The target was the PTS transporter subunit EIIB from Paenibacillus, possibly a single domain of it.

Target sequence: MNYDQLAKEILSRVGGIENVTSVVHCVTRLRFQLKDEGLAKTEELKNLSGVITVMQSGGQYQVVVGNEVPDVHKAITKIRKWSSDDEETLIPMTKKHPKETSSIVLLI

Starting nanobody, numbered sequentially along the chain: EVQLVESGGGLVQAGGSLRLFCAASGFTVSSYLMAWLRQAPGKRREWVALIGKGGDTIYADSVKDRFTISRDNAKNTVSLQMNSLKPEDTAIYFCARYSGLSYDLWGQGTQVTVSS

Structure prediction before any mutation:
């Protein structure tokens, strides 16, 4: 499974990109802030190849993917960027998403 | 050449303890994420515990505070100390290596049976 495919599978199961307020990562985990955690398909996520487990803690929806998490996070960010650019713009304008930091590392 | 071999399973009374061992050959355990998973009869395999390259650990809620995953780099082993065992802990326990986005190496499994 490649990072782009896994990112799509995760996003669809957290309620789609419109349900994601923010996503950051630590050493092994994606940390989502979701508008409605009730839209997440937690048991399907736990059964995805490339997902070790899902944990909900501290108001975060956490998807444990392992040490490849920086690449999966980058793939998720790319999907959100292209969705935004698909609205009206023919040229992607966003260099980085200023509200989402890519480098917050929290130990498990 | 590259393999994982589990041991230490058996029959134990509820409230008892067991220690499982996972011996690795052909690679260094500290260079990978290592995990324990288990499969109860008629159920799908579920993740139990993970130990990271740096030694940090995470546990499934159902075993937190009862199970401890650890690593012995000198012996190239991973172990699972299981305390306060319950009948619902009855399963085949597998040691696995996680690399990339998948478990790419599995042991044969060791049976743990907890009687009431």
């Amino acid at each position: 499974m490649n990072y782009d495919q896994l990112a799509k599978e995760i996003l669809s199961r957290v309620g789609g990109i419109e349900n994601v307020t923010s996503v950051v990562h630590c050493v092994t985990r994606l940390r989502f802030q979701l508008k409605d955690e009730g839209l997440a398909k937690t048991e399907e996520l736990k059964n995805l190849s490339g997902v070790i487990t899902v944990m909900q803690s501290g108001g975060q929806y956490q998807v444990v993917v392992g040490n490849e998490v920086p690449d999966v996070h980058k793939a998720i960010t790319k999907i959100r960027k292209w969705s935004s650019d698909d609205e009206e713009t023919l040229i992607p304008m966003t260099k980085k998403h200023p509200k989402e930091t890519s480098s917050i590392v929290l130990l498990i | 050449e590259v393999q994982l071999v589990e041991s230490g399973g058996g029959l134990v009374q509820a409230g008892g303890s067991l220690r499982l061992f996972c011996a690795a050959s052909g690679f260094t355990v500290s260079s990978y994420l290592m995990a324990w998973l288990r499969q109860a009869p008629g159920k799908r395999r579920e993740w139990v515990a993970l130990i990271g390259k740096g030694g940090d650990t995470i546990y499934a809620d159902s075993v937190k505070d009862r199970f401890t995953i650890s690593r012995d780099n000198a012996k190239n082993t991973v172990s699972l100390q299981m305390n306060s065992l319950k009948p619902e802990d009855t399963a085949i326990y597998f040691c696995a290596r996680y690399s990339g986005l998948s478990y790419d190496l599995w042991g044969q499994g060791t049976q743990v049976t907890v009687s009431s």

All structures and outcomes described here were predicted by computer rather than measured.

## Trial 1: binder Gly52

With alanine in place of Gly52 in CDR2, the binder's predicted engagement with the target intensified. Glycine had made no stable contact, whereas the alanine methyl grazed target Val27, Thr28 and Asn67. The backbones of binder Lys53 and Gly100 gained hydrogen bonds to target Asn67 and Glu68, respectively. Binder Leu33 shifted from target Thr28 to Ile52, and binder Tyr98 lost its bond to the backbone of target Val65. Alanine is less flexible than glycine and may have steadied the loop. This variant became the working design.

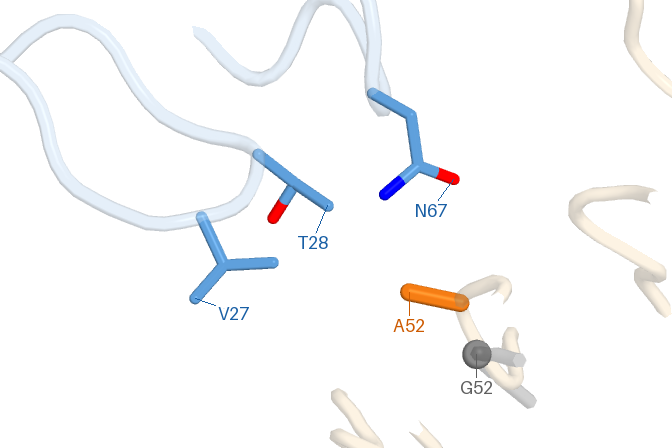
Alanine (orange) in place of binder Gly52 (gray), with target Val27, Thr28 and Asn67 in blue. Each close-up shows one of several predicted models, with close polar atoms joined by dashes; the text counts only contacts that most of the models share.

## Trial 2: binder Leu33

The predicted outcome of isoleucine in place of Leu33, in CDR1, was a loss of engagement. Leucine had rested against target Ile52 and Gly66, while isoleucine lay against Gly66 and Asn67. The backbone hydrogen bonds from binder Lys53 and Gly100 disappeared, although binder Tyr98 regained its bond to target Val65. Isoleucine branches closer to the backbone, a shape that apparently suited this spot less well. Leu33 stayed.

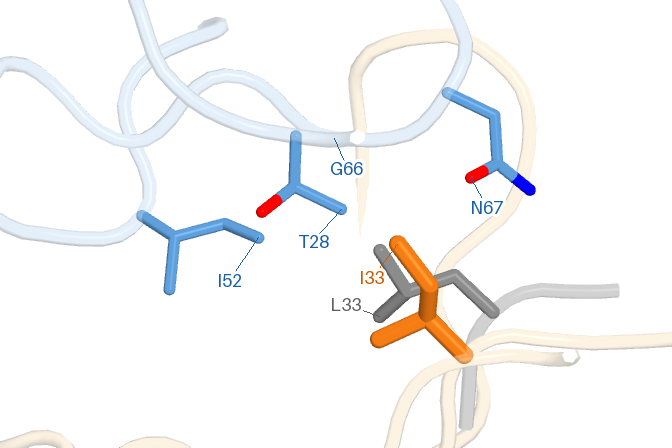
Isoleucine in place of binder Leu33, with target Thr28, Ile52, Gly66 and Asn67.

## Trial 3: binder Ala52

Histidine in place of Ala52 amounted to a downgrade in modelled binding. Where alanine had only brushed the target, the ring pressed against Val27 and Thr28 and hydrogen-bonded to Asn67. However, the backbones of binder Lys53 and Gly100 lost their bonds to target Asn67 and Glu68. The rigid, polar ring may have won its contacts at the expense of the surrounding fit, and the mutation was dropped.

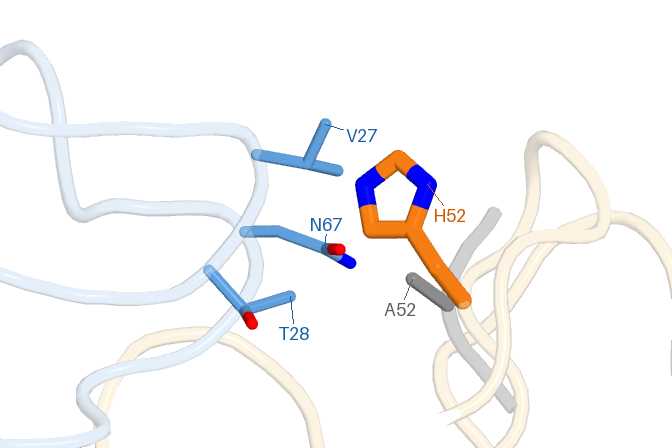
Histidine in place of binder Ala52, with target Val27, Thr28 and Asn67.

## Trial 4: binder Tyr98

When it came to leucine in place of Tyr98 in CDR3, predicted binding got much worse. Tyrosine had lain against target Ile52 and hydrogen-bonded to the backbone of target Gly50. The variant could not be placed reliably on the target, so its contacts were unknown. Leucine lacks both the aromatic ring and the hydroxyl, and either loss could have mattered. Tyr98 was retained.

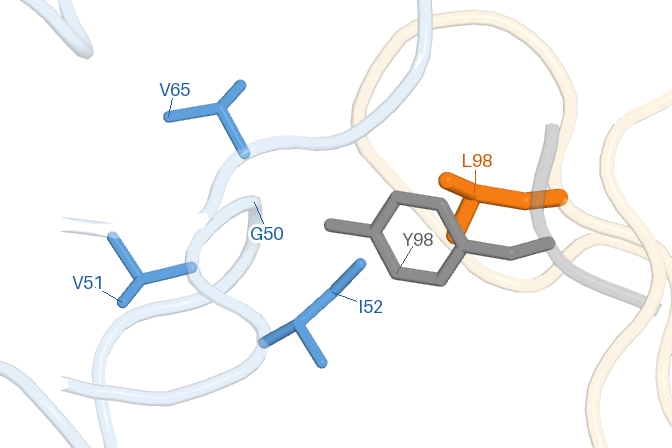
Leucine in place of binder Tyr98, with target Gly50, Val51, Ile52 and Val65.

## Trial 5: binder Ala52

When leucine was introduced in place of Ala52 in the working design, predicted binding held roughly steady. Alanine's light touches gave way to firmer contact with target Thr28. Binder Tyr98 bonded to the backbone of target Val65 and binder Leu101 met target Gly50, but binder Leu33 left target Ile52 and binder Lys53 let go of Asn67. These changes seemed to cancel, suggesting that size alone had not been the trouble with histidine. Ala52 remained.

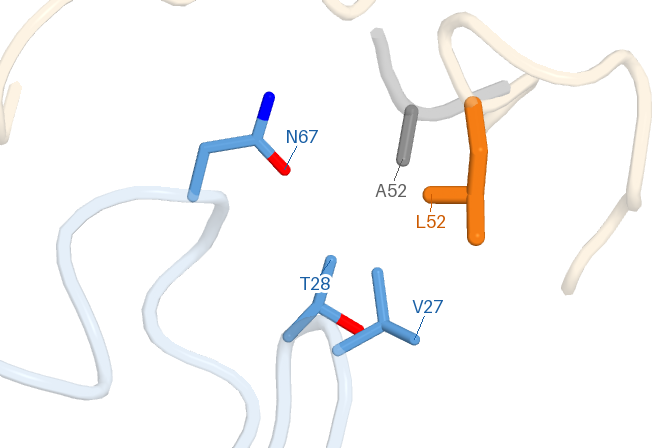
Leucine in place of binder Ala52, with target Val27, Thr28 and Asn67.

## Trial 6: binder Leu50

With threonine in place of Leu50 in CDR2, the modelled complex was weaker. Leucine had sat snugly against target Ile52, which the shorter, more polar threonine hardly reached. No other contact changed, so the likely cost was reduced burial of this hydrophobic target side chain. The working design kept Leu50.

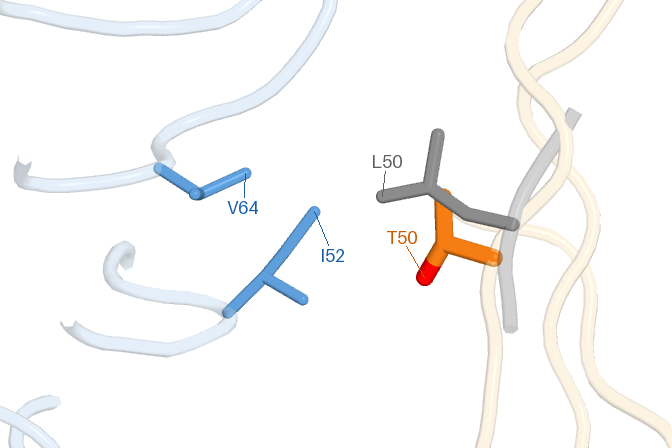
Threonine in place of binder Leu50, with target Ile52 and Val64.

## Trial 7: binder Ile58

With tyrosine in place of Ile58 in CDR2, predicted engagement faded sharply. Isoleucine had nestled against target Arg29 and Met55, both on strands. No trustworthy arrangement of the complex emerged for the variant. A large, stiff ring may not have fitted there, though no contacts were available to confirm this. The mutation was discarded.

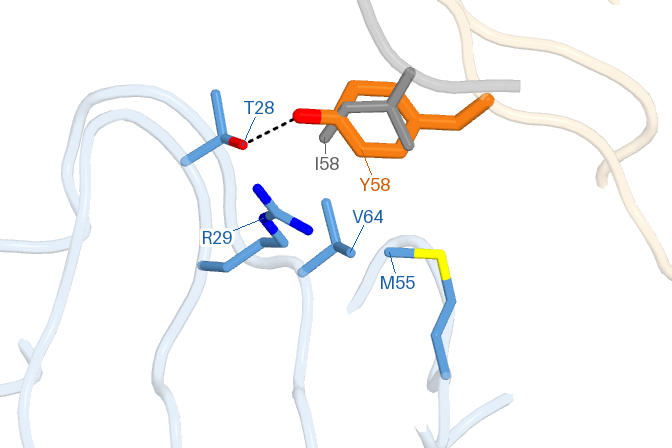
Tyrosine in place of binder Ile58, with target Thr28, Arg29, Met55 and Val64.

## Trial 8: binder Ile58

The outcome of leucine in place of Ile58 was an improvement in computed engagement. Leucine kept the contacts with target Arg29 and Met55 and also reached Val64, while binder Asp56 settled against target Val27. Leucine is the same size as isoleucine but branches farther out, which probably matched this largely hydrophobic patch better without adding the bulk of tyrosine. Leu58 joined Ala52 in the working design.

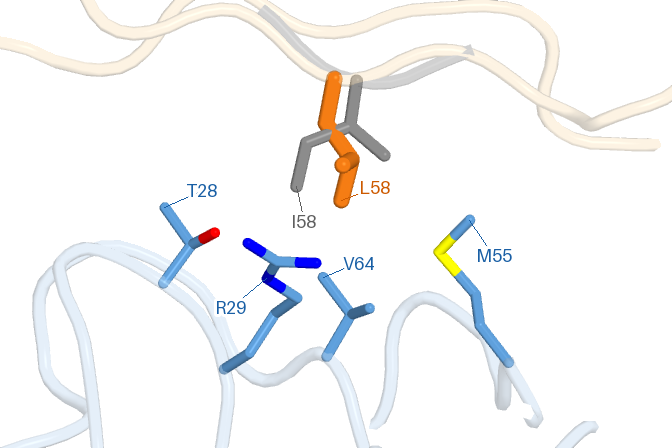
Leucine in place of binder Ile58, with target Thr28, Arg29, Met55 and Val64.

## Trial 9: binder Lys53

Leucine in place of Lys53, in CDR2, was an essentially neutral mutation for predicted binding. Both residues leaned on target Asn67 and hydrogen-bonded to it through their own backbone. The positive charge of lysine therefore seemed to contribute little, and Lys53 was left in place.

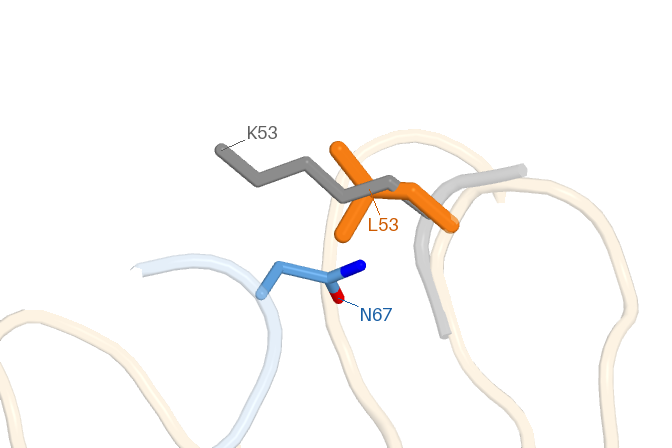
Leucine in place of binder Lys53, with target Asn67.

## Trial 10: binder Tyr103

As for glutamate in place of Tyr103 in CDR3, predicted binding got worse. Tyrosine had only skimmed target Ile52, and glutamate made no lasting contact. Yet binder Tyr98 lost its hydrogen bond to target Gly50, and binder Gly100 lost its bond to Glu68. This suggested that the ring helped hold CDR3 in position. The mutation was not kept.

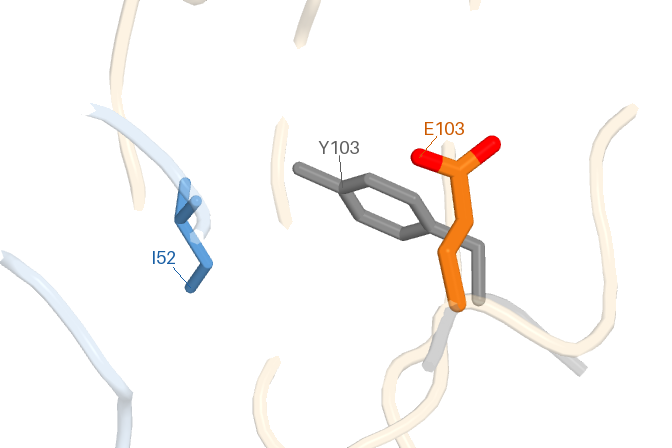
Glutamate in place of binder Tyr103, with target Ile52.

## Trial 11: binder Lys53

When valine was introduced in place of Lys53, predicted binding improved. Valine touched target Asn67 and bonded to it through the backbone, just as lysine and leucine had, so its own contacts did not explain the gain. The visible difference was in CDR3, where the backbone of binder Leu101 gained a hydrogen bond to target Glu68. The compact, branched valine may have let the binder seat slightly differently. Val53 was carried forward with Ala52 and Leu58.

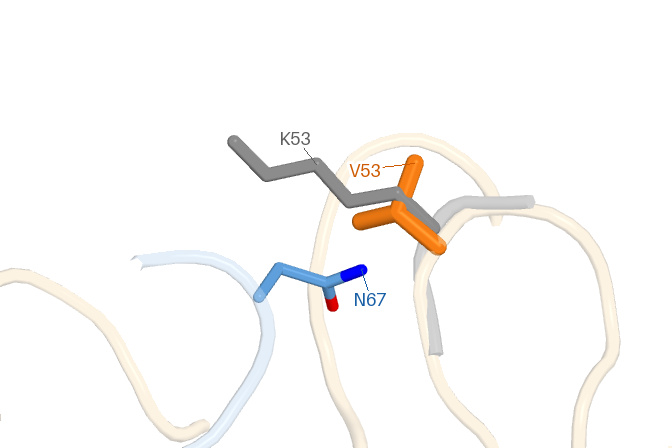
Valine in place of binder Lys53, with target Asn67.

## Trial 12: binder Tyr103

With asparagine in place of Tyr103, the computed complex was far weaker. The faint contact with target Ile52 vanished, as did the hydrogen bonds from binder Tyr98 to target Gly50 and from binder Gly100 and Leu101 to target Glu68. A new salt bridge between binder Arg44 and target Glu43 did not compensate. Since asparagine is uncharged, the likelier problem shared with glutamate was removal of the supporting ring. Tyr103 stayed.

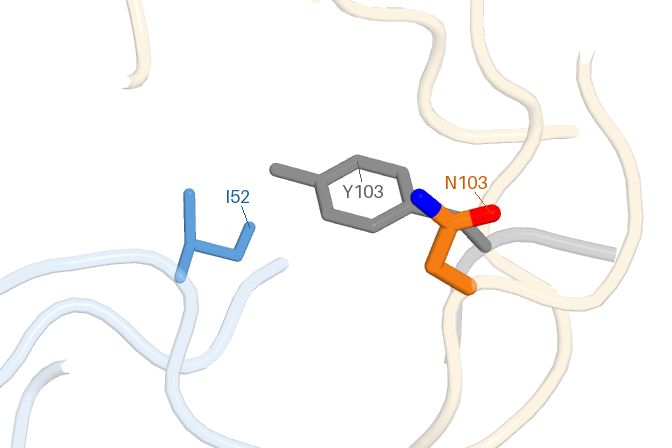
Asparagine in place of binder Tyr103, with target Ile52.

## Trial 13: binder Leu101

With aspartate in place of Leu101 in CDR3, predicted engagement faded. Leucine had lodged among target Met1, Tyr3, Leu6 and Glu68, and of these aspartate touched only Met1. The main-chain hydrogen bond with target Gly50 survived and another formed to Ser49, but the backbone bond to Glu68 was lost, along with the bonds from binder Tyr98 and Gly100. A short, negative side chain was probably ill suited to a hydrophobic site bordered by glutamate. Leu101 was retained.

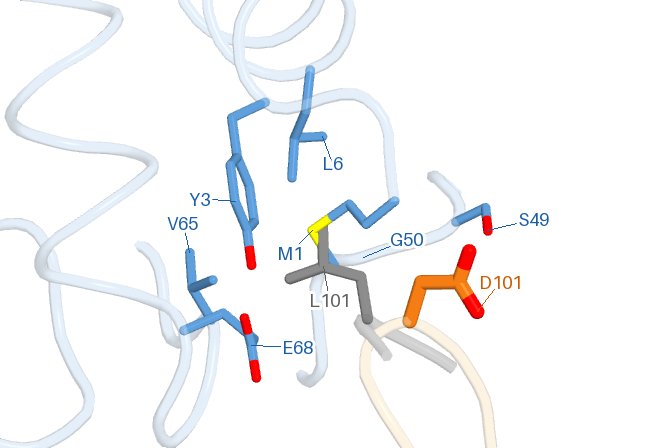
Aspartate in place of binder Leu101, with target Met1, Tyr3, Leu6, Ser49, Gly50 and Glu68.

## Trial 14: binder Met34

The predicted outcome of isoleucine in place of Met34, in CDR1, was no real change. Neither residue made a persistent contact with the target. This position usually faces the nanobody core, where one hydrophobic residue can often replace another. The working design kept Met34.

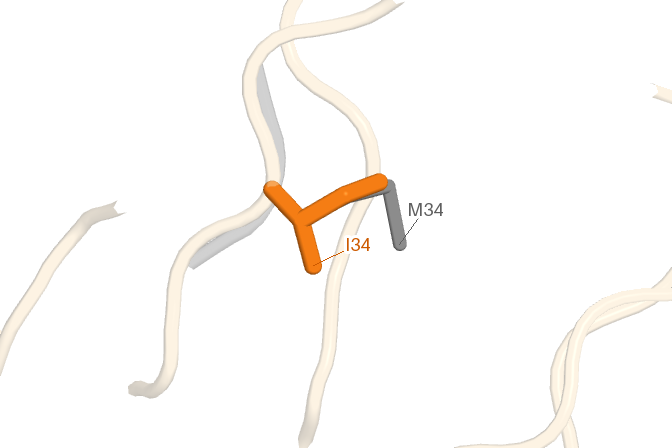
Isoleucine in place of binder Met34, with no target residue near enough to show.

## Trial 15: binder Ser31

Asparagine in place of Ser31, also in CDR1, counted as roughly neutral for modelled binding. Neither small polar side chain engaged the target steadily, so the swap had little to offer or disturb. It was not adopted.

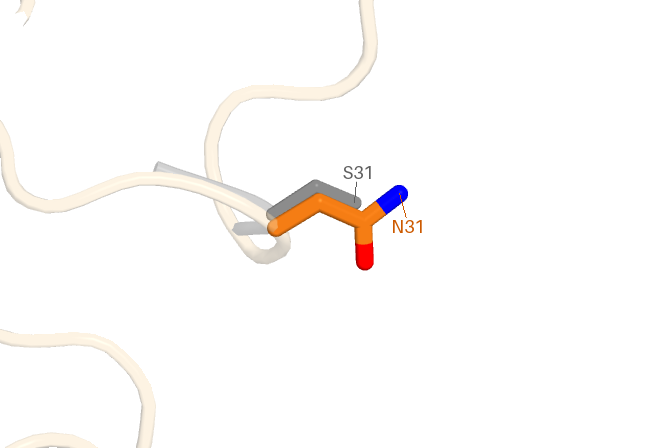
Asparagine in place of binder Ser31, with no target residue within range of the view.

## Trial 16: binder Gly100

When it came to serine in place of Gly100 in CDR3, predicted binding stayed about where it was. Both residues hydrogen-bonded to target Glu68 through their backbone, and the serine side chain added no contact. Gly100 remained.

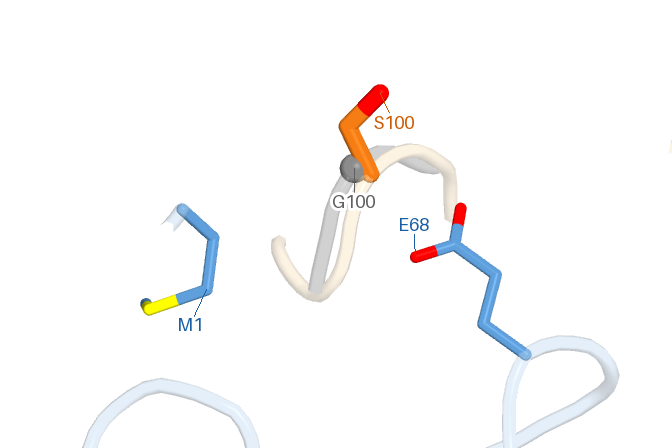
Serine in place of binder Gly100, with target Met1 and Glu68.

## The final design and the target's preferences

The best design carried alanine in place of Gly52, valine in place of Lys53 and leucine in place of Ile58, all in CDR2. Its interface was modelled with confidence, and it was predicted to bind far better than the starting nanobody.

Final sequence: EVQLVESGGGLVQAGGSLRLFCAASGFTVSSYLMAWLRQAPGKRREWVALIAVGGDTLYADSVKDRFTISRDNAKNTVSLQMNSLKPEDTAIYFCARYSGLSYDLWGQGTQVTVSS

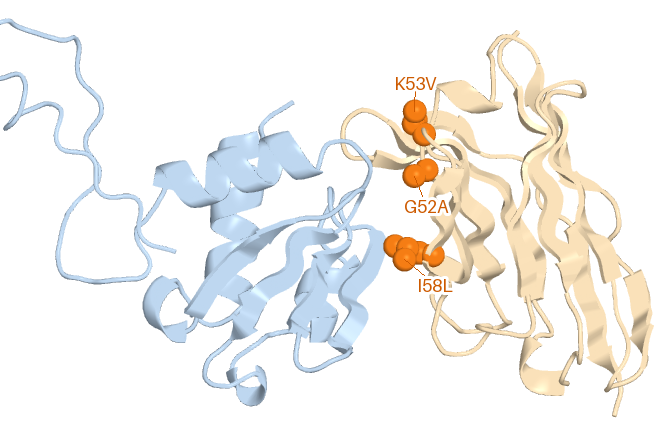
The whole final complex, with the target in pale blue, the binder in pale orange and the side chains that differ from the start as orange spheres.

The predictions favored hydrophobic cover for target Ile52, supplied by binder Leu33, Trp47, Leu50 and Tyr98, the last of which also bonded to the backbone of target Gly50. They favored leucine at binder position 101, against target Met1, Tyr3 and Leu6, and at position 58, against target Arg29 and Val64. Target Asn67 and Glu68 were held by hydrogen bonds from the binder's backbone at positions 53, 100 and 101. Near Asn67, valine did best at binder position 53, and alanine or leucine at 52. Binder Tyr103 appeared to matter as a support for CDR3, while positions 31, 34 and 100 tolerated the conservative swaps tried.

The predictions argued most strongly against leucine at binder position 98, tyrosine at 58 and asparagine at 103. They also disfavored isoleucine at 33, histidine at 52, and polar or charged replacements at 50, 101 and 103. Overall, they favored well-fitting hydrophobic side chains that left the backbone hydrogen bonds to the target intact.